A proline in a surface loop, flanked along the chain by acidic residues, marks the binding site on this target, a bacterial tRNA-binding domain-containing protein. The binder is a nanobody, numbered sequentially along its chain.

Target: MGTVSFEEFSRIEMRVGKVESVEDHPGADKLYILRVNIGDRTIQTVAGLKPYMNREALKGRLVTVVVNLEPAMLRGVRSEGMILAAQEGERVVLLVPDGEIGAGARIR

Starting nanobody: QVQLAESGGGLVQAGGSLRLSCAASGRNYRALAMGWFRQAPGKERDFVAGIVISSGSTYYADSVKGRFTITRDNYKNTLYLQMDSLKPEDTAVYYCKGIYRSTSSTDEITVWGQGTLVTVSS

Every structure and binding effect here is computed, not measured. The proline is the target's Pro26. Each design makes replacements in the nanobody and is compared with the incumbent, the best design so far, which stays until another beats it.

The nanobody's Tyr59, in CDR2, rests against the target's Pro26, Ile33 and Val77. Would ordering tyrosine 59 to arginine give a better predicted binder?

Result: No, a far worse one, with no reliable binding arrangement. A flexible, charged side chain probably suits this nonpolar patch poorly.

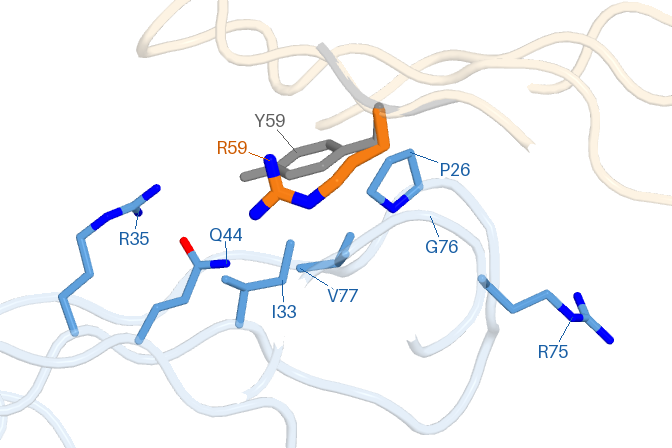
Tyrosine 59 to arginine, laid onto the earlier pose near Pro26, Ile33 and Val77, with the old side chain gray, the new one orange and target residues blue. Only one of the repeated predictions is pictured each time, with dashes for its possible hydrogen bonds; the text counts only contacts that most of the models share.

In CDR3, Lys97 forms a salt bridge with the target's Asp29, while Ile99 grazes its Asp24, His25 and Lys50. Is predicted binding gained or reduced with lysine 97 to asparagine plus isoleucine 99 to glutamate?

Result: Greatly reduced, and the complex becomes uncertain. Removing a bridge and adding negative charge near Asp24 could each be responsible.

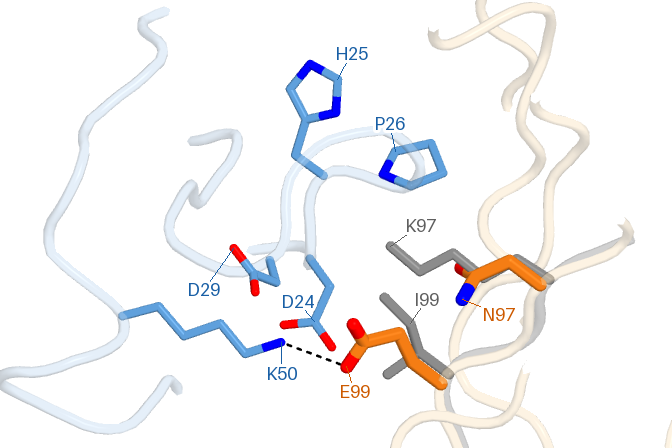
Lysine 97 to asparagine and isoleucine 99 to glutamate, near the target's Asp24, Asp29 and Lys50.

Val52, in CDR2, lies against the target's Glu23 and Pro26. Is valine 52 to histidine a help, a hindrance or neither for modelled binding?

Result: A large hindrance. No dependable pose emerges, perhaps because the ring is too bulky for this space.

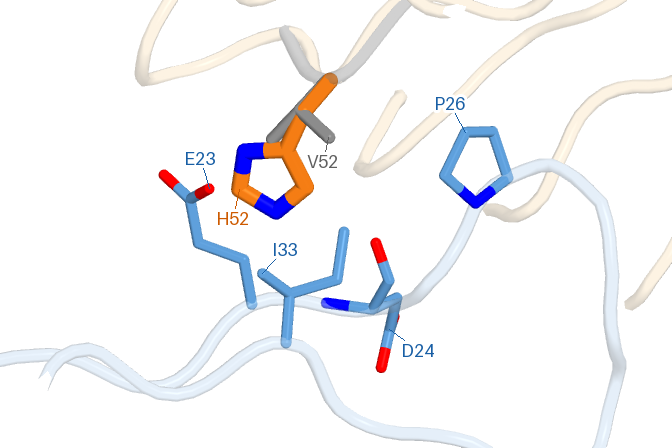
Valine 52 to histidine, laid onto the earlier pose near the target's Glu23 and Pro26.

Does tyrosine 59 to threonine, at the nanobody's contact with the target's Pro26, Ile33 and Val77, strengthen predicted binding?

Result: No, it gets much weaker, and the binder's placement is unclear. Threonine is probably too short to cover the patch.

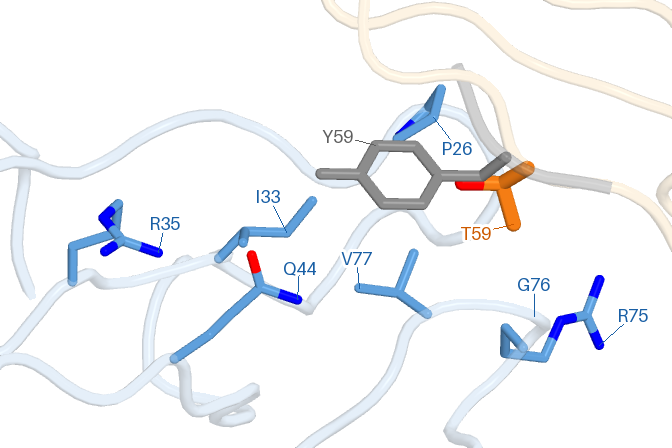
Tyrosine 59 to threonine, near the target's Pro26, Ile33 and Val77.

Ser57, in CDR2, has no lasting contact, and Ile99 only brushes the target's Asp24, His25 and Lys50. Is serine 57 to arginine plus isoleucine 99 to lysine enhancing, neutral or detrimental for predicted affinity?

Result: Enhancing, and this design becomes the incumbent. Arg57 forms a salt bridge with the target's Glu23. Lys99 lies against Asp24, bridges to it and hydrogen-bonds to the backbone of His25 and Ala28. Matching this acidic stretch apparently outweighs the like charges of the target's Arg35 and Lys50 nearby, though neither replacement can be credited alone.

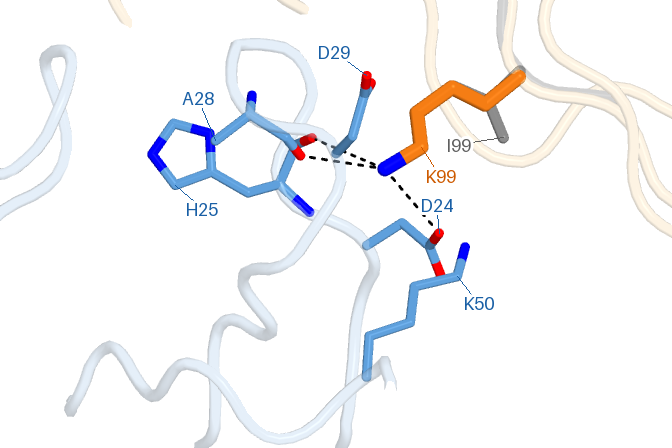
Isoleucine 99 to lysine, near the target's Asp24, His25, Ala28 and Lys50.

The nanobody's Val52 now leans on the target's Glu23. If the incumbent acquires valine 52 to threonine, which way is binding expected to move?

Result: Sharply upward, making this the new incumbent. Thr52 keeps the packing and adds a hydrogen bond to Glu23, probably because it offers a hydroxyl within valine's compact shape. Elsewhere, the nanobody's Ala33 meets Asp24, Ser55 gains a backbone hydrogen bond with Glu23 and Arg57 settles against Arg35, while Tyr59 leaves Pro26.

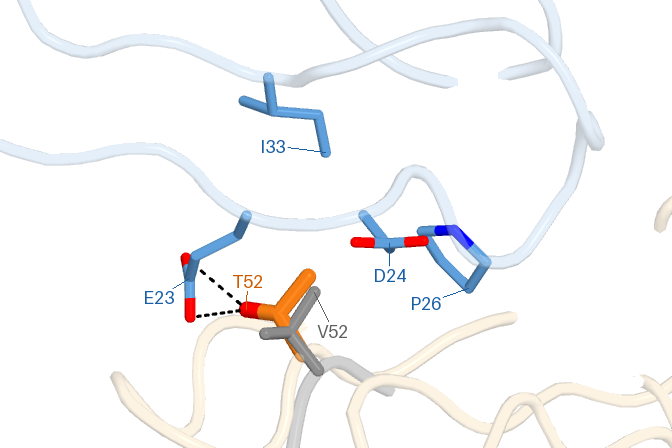
Valine 52 to threonine, near the target's Glu23, Asp24 and Pro26.

Ser54, in CDR2, only skims the target's Glu23. Would ordering serine 54 to asparagine give a better predicted binder?

Result: No, an equivalent one, so serine stays. Asparagine makes equally little contact, suggesting a peripheral position.

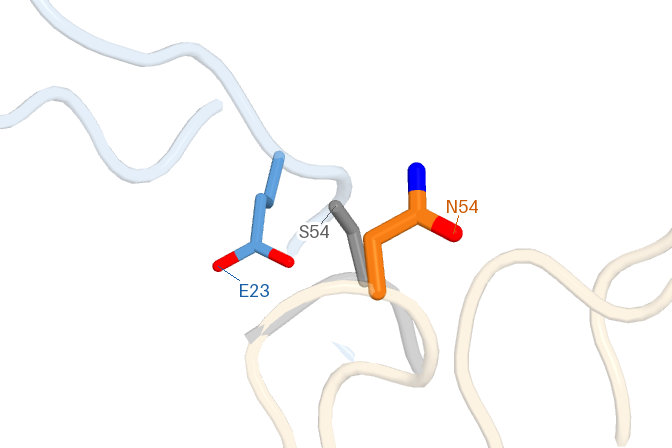
Serine 54 to asparagine, near the target's Glu23.

The incumbent's Tyr59 covers the target's Ile33 and Val77. Is predicted binding gained or reduced with tyrosine 59 to phenylalanine?

Result: Greatly reduced. The ring keeps both contacts, while the nanobody's Phe47 loses Pro26 and its Arg57 gains a hydrogen bond to Gln44. Tyrosine's hydroxyl seems to matter, but the contacts do not show why.

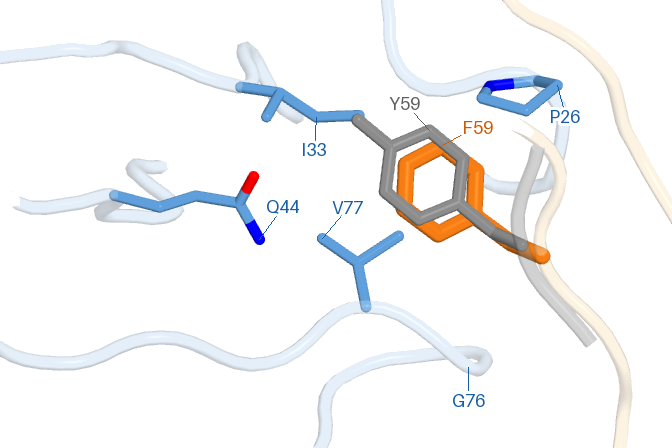
Tyrosine 59 to phenylalanine, near the target's Ile33, Gln44 and Val77.

The nanobody's Ser55 hydrogen-bonds to the target's Glu23, and its Arg101 bridges to the target's Glu56 near the like-charged Arg55. What is the verdict on serine 55 to asparagine plus arginine 101 to proline for modelled binding?

Result: A major hindrance, leaving no trustworthy pose. Asparagine may disturb the bonds to Glu23, or proline may distort CDR3; the pair cannot be separated.

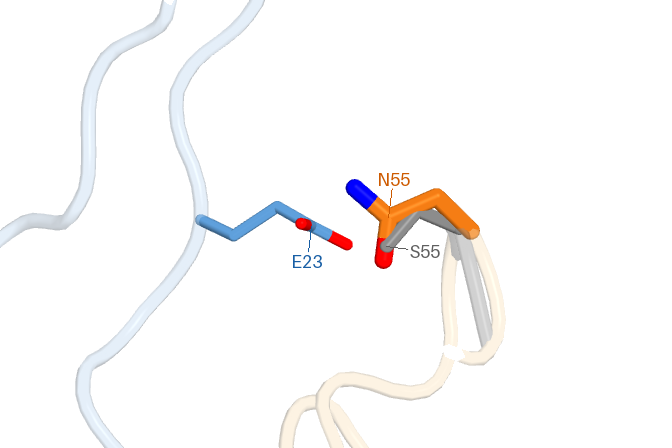
Serine 55 to asparagine, laid onto the earlier pose near the target's Glu23.

Glu108, in CDR3, forms salt bridges with the target's Lys50 and Arg55, close to its like-charged Asp24. Does glutamate 108 to threonine strengthen predicted binding?

Result: No, it becomes far weaker. Threonine holds no stable contact, so the two bridges appear to be worth much more than any relief from repulsion.

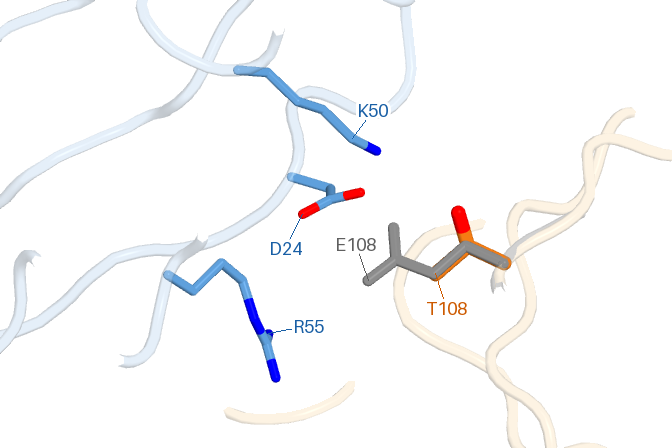
Glutamate 108 to threonine, near the target's Asp24, Lys50 and Arg55.

Tyr59 rests on the target's Ile33 and Val77, and Glu108 pairs with its Lys50 and Arg55. How would you classify tyrosine 59 to arginine plus glutamate 108 to asparagine for predicted affinity?

Result: Strongly detrimental, with no convincing complex. The design gives up both the ring and the acid, at positions already sensitive to single replacements.

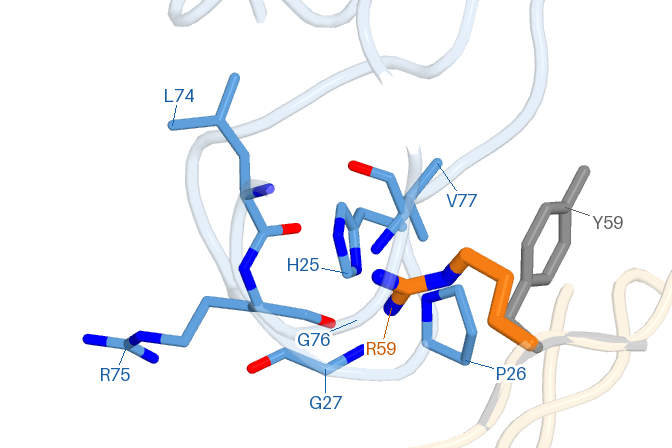
Tyrosine 59 to arginine, laid onto the earlier pose near the target's Pro26, Arg75 and Val77.

Arg101, in CDR3, bridges to the target's Glu56 and sits near its Arg55. With arginine 101 to lysine, which way is binding expected to move?

Result: Probably nowhere, and arginine stays. Lysine loses the bridge and remains near the target's Arg55, suggesting that this bridge contributes little.

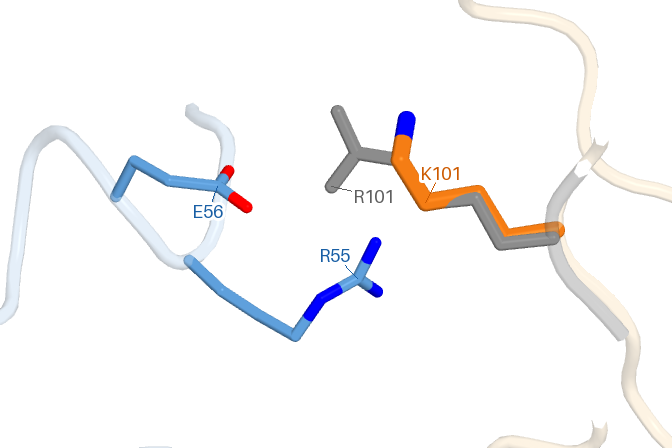
Arginine 101 to lysine, near the target's Arg55 and Glu56.

The nanobody's Arg57 lies against the target's Arg35, its earlier bridge to Glu23 no longer evident, and Glu108 pairs with the target's Lys50 and Arg55. Would ordering arginine 57 to aspartate plus glutamate 108 to serine give a better predicted binder?

Result: No, a much worse one. Neither new residue keeps a contact, and the nanobody's Lys99 loses its bridge to Asp24. Losing Glu108 could explain this by itself, so the effect of Asp57 is unresolved.

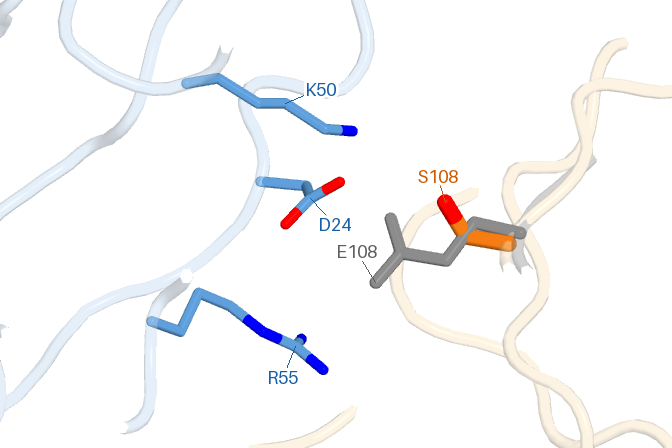
Glutamate 108 to serine, near the target's Asp24, Lys50 and Arg55.

In CDR2, Ile51 grazes the target's Pro26 and Ser55 hydrogen-bonds to its Glu23. Is predicted binding gained or reduced with isoleucine 51 to valine plus serine 55 to arginine?

Result: Reduced. Val51 stays marginal. The new arginine keeps the backbone bond and bridges to Glu23, but also presses against the target's positive Arg35, which the nanobody's Arg57 no longer packs against. The target's Gly76 trades contact with Phe47 for Tyr59. Crowding and repulsion may outweigh the bridge, though neither replacement is isolated.

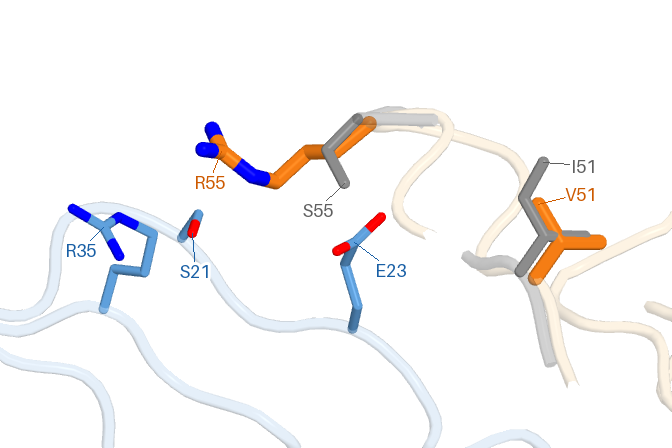
Serine 55 to arginine and isoleucine 51 to valine, near the target's Ser21, Glu23 and Arg35.

The nanobody's Ser55 makes both backbone and side-chain hydrogen bonds with the target's Glu23. Is serine 55 to threonine a help, a hindrance or neither for modelled binding?

Result: A hindrance. Threonine keeps the bonds and adds packing on Glu23, so the contacts do not explain the loss. This turn of the loop may simply prefer a smaller residue.

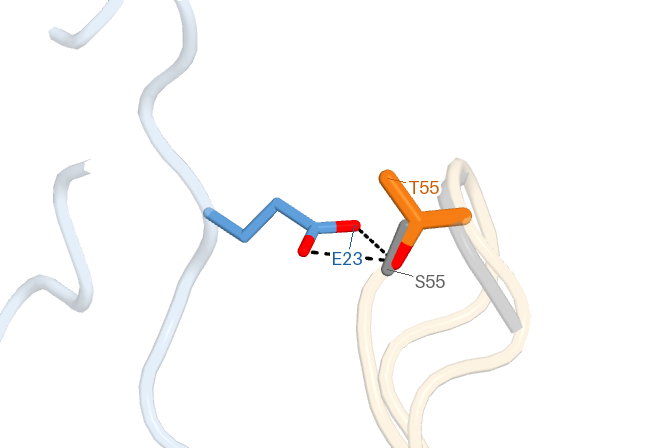
Serine 55 to threonine, near the target's Glu23.

Does tyrosine 59 to serine, where the nanobody meets the target's Ile33 and Val77, strengthen predicted binding?

Result: No, it gets far weaker. Serine only brushes the target's Pro26, Arg75, Gly76 and Val77. The nanobody's Ala33, Phe47 and Arg57 each lose packing, although Ser54 gains a hydrogen bond to Glu23. Taken with phenylalanine and threonine, this suggests that neither a ring nor a hydroxyl suffices alone.

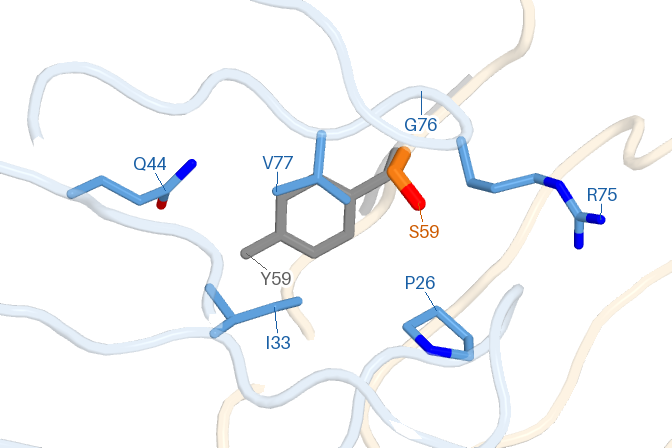
Tyrosine 59 to serine, near the target's Pro26, Ile33, Gly76 and Val77.

Ile51, in CDR2, has only a glancing contact with the target's Pro26. Is isoleucine 51 to threonine enhancing, neutral or detrimental for predicted affinity?

Result: Neutral, so isoleucine stays. Threonine is just as marginal, and the side chain probably plays little part in the interface.

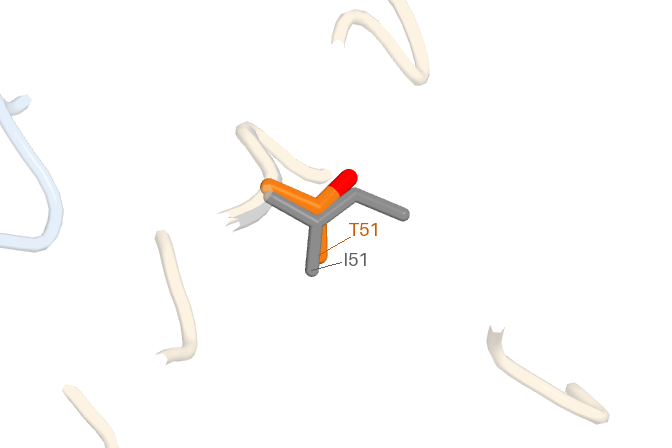
Isoleucine 51 to threonine, with no target residue close enough to draw.

Met34, in CDR1, scarcely reaches the target's Pro26. If the incumbent acquires methionine 34 to glutamate, which way is binding expected to move?

Result: It stays about flat, and methionine is kept. Glutamate hardly meets Pro26 either. This position usually faces a nanobody's core, so a charge could still harm folding.

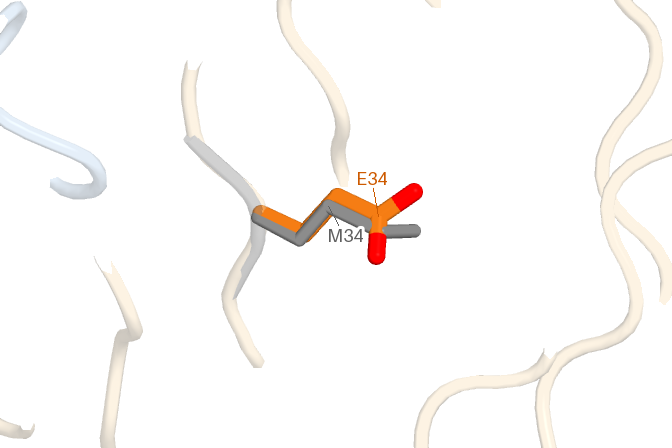
Methionine 34 to glutamate, with no target residue close enough to draw.

Leu32, in CDR1, rests on the target's Asp24 and Arg55, and Glu108 bridges to its Lys50 and Arg55. Would ordering leucine 32 to tyrosine plus glutamate 108 to leucine give a better predicted binder?

Result: No, a far worse one, whose position on the target is uncertain. The missing acid is a likely cause, leaving tyrosine's own effect unknown.

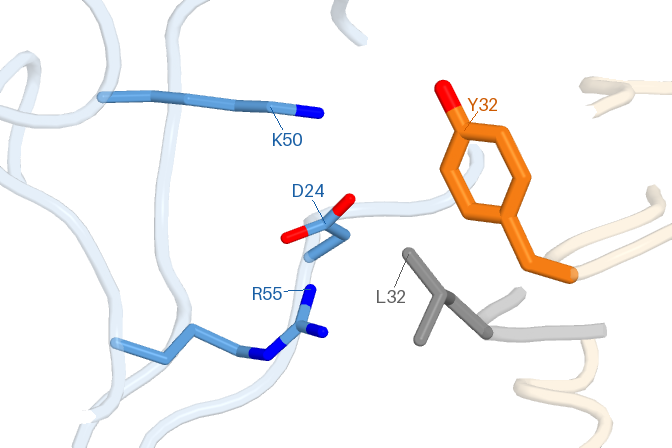
Leucine 32 to tyrosine, near the target's Asp24, Lys50 and Arg55.

The best design overall carries valine 52 to threonine, serine 57 to arginine and isoleucine 99 to lysine. It is predicted to bind far better than the start, with a confidently modelled interface.

Final nanobody: QVQLAESGGGLVQAGGSLRLSCAASGRNYRALAMGWFRQAPGKERDFVAGITISSGRTYYADSVKGRFTITRDNYKNTLYLQMDSLKPEDTAVYYCKGKYRSTSSTDEITVWGQGTLVTVSS

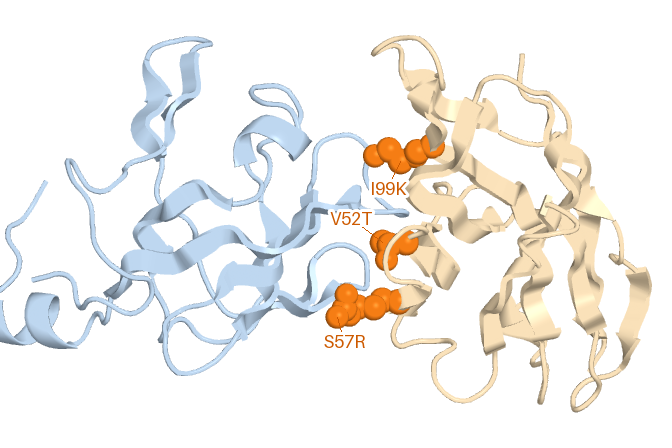
The whole final complex, with the target pale blue, the binder pale orange and the side chains that differ from the start as orange spheres.

For this target, the predictions favor small hydroxyl-bearing side chains facing its Glu23: threonine at nanobody position 52 and serine at 55. They favor tyrosine at 59 over the target's Ile33 and Val77, and glutamate at 108 to pair with its Lys50 and Arg55. They also favor positive residues at 57 and 99, supported only as a pair, with Lys99 meeting the target's Asp24. The nanobody's Lys97 bridges to Asp29, and its Ala33, Phe37 and Phe47 cover the loop around Pro26 and Gly27, though none of these is tested alone.

The predictions argue against extra bulk at nanobody positions 52 and 55, giving up Tyr59 even for phenylalanine, and removing the acid at 108. Positions 34, 51, 54 and 101 each tolerate a single replacement without predicted gain.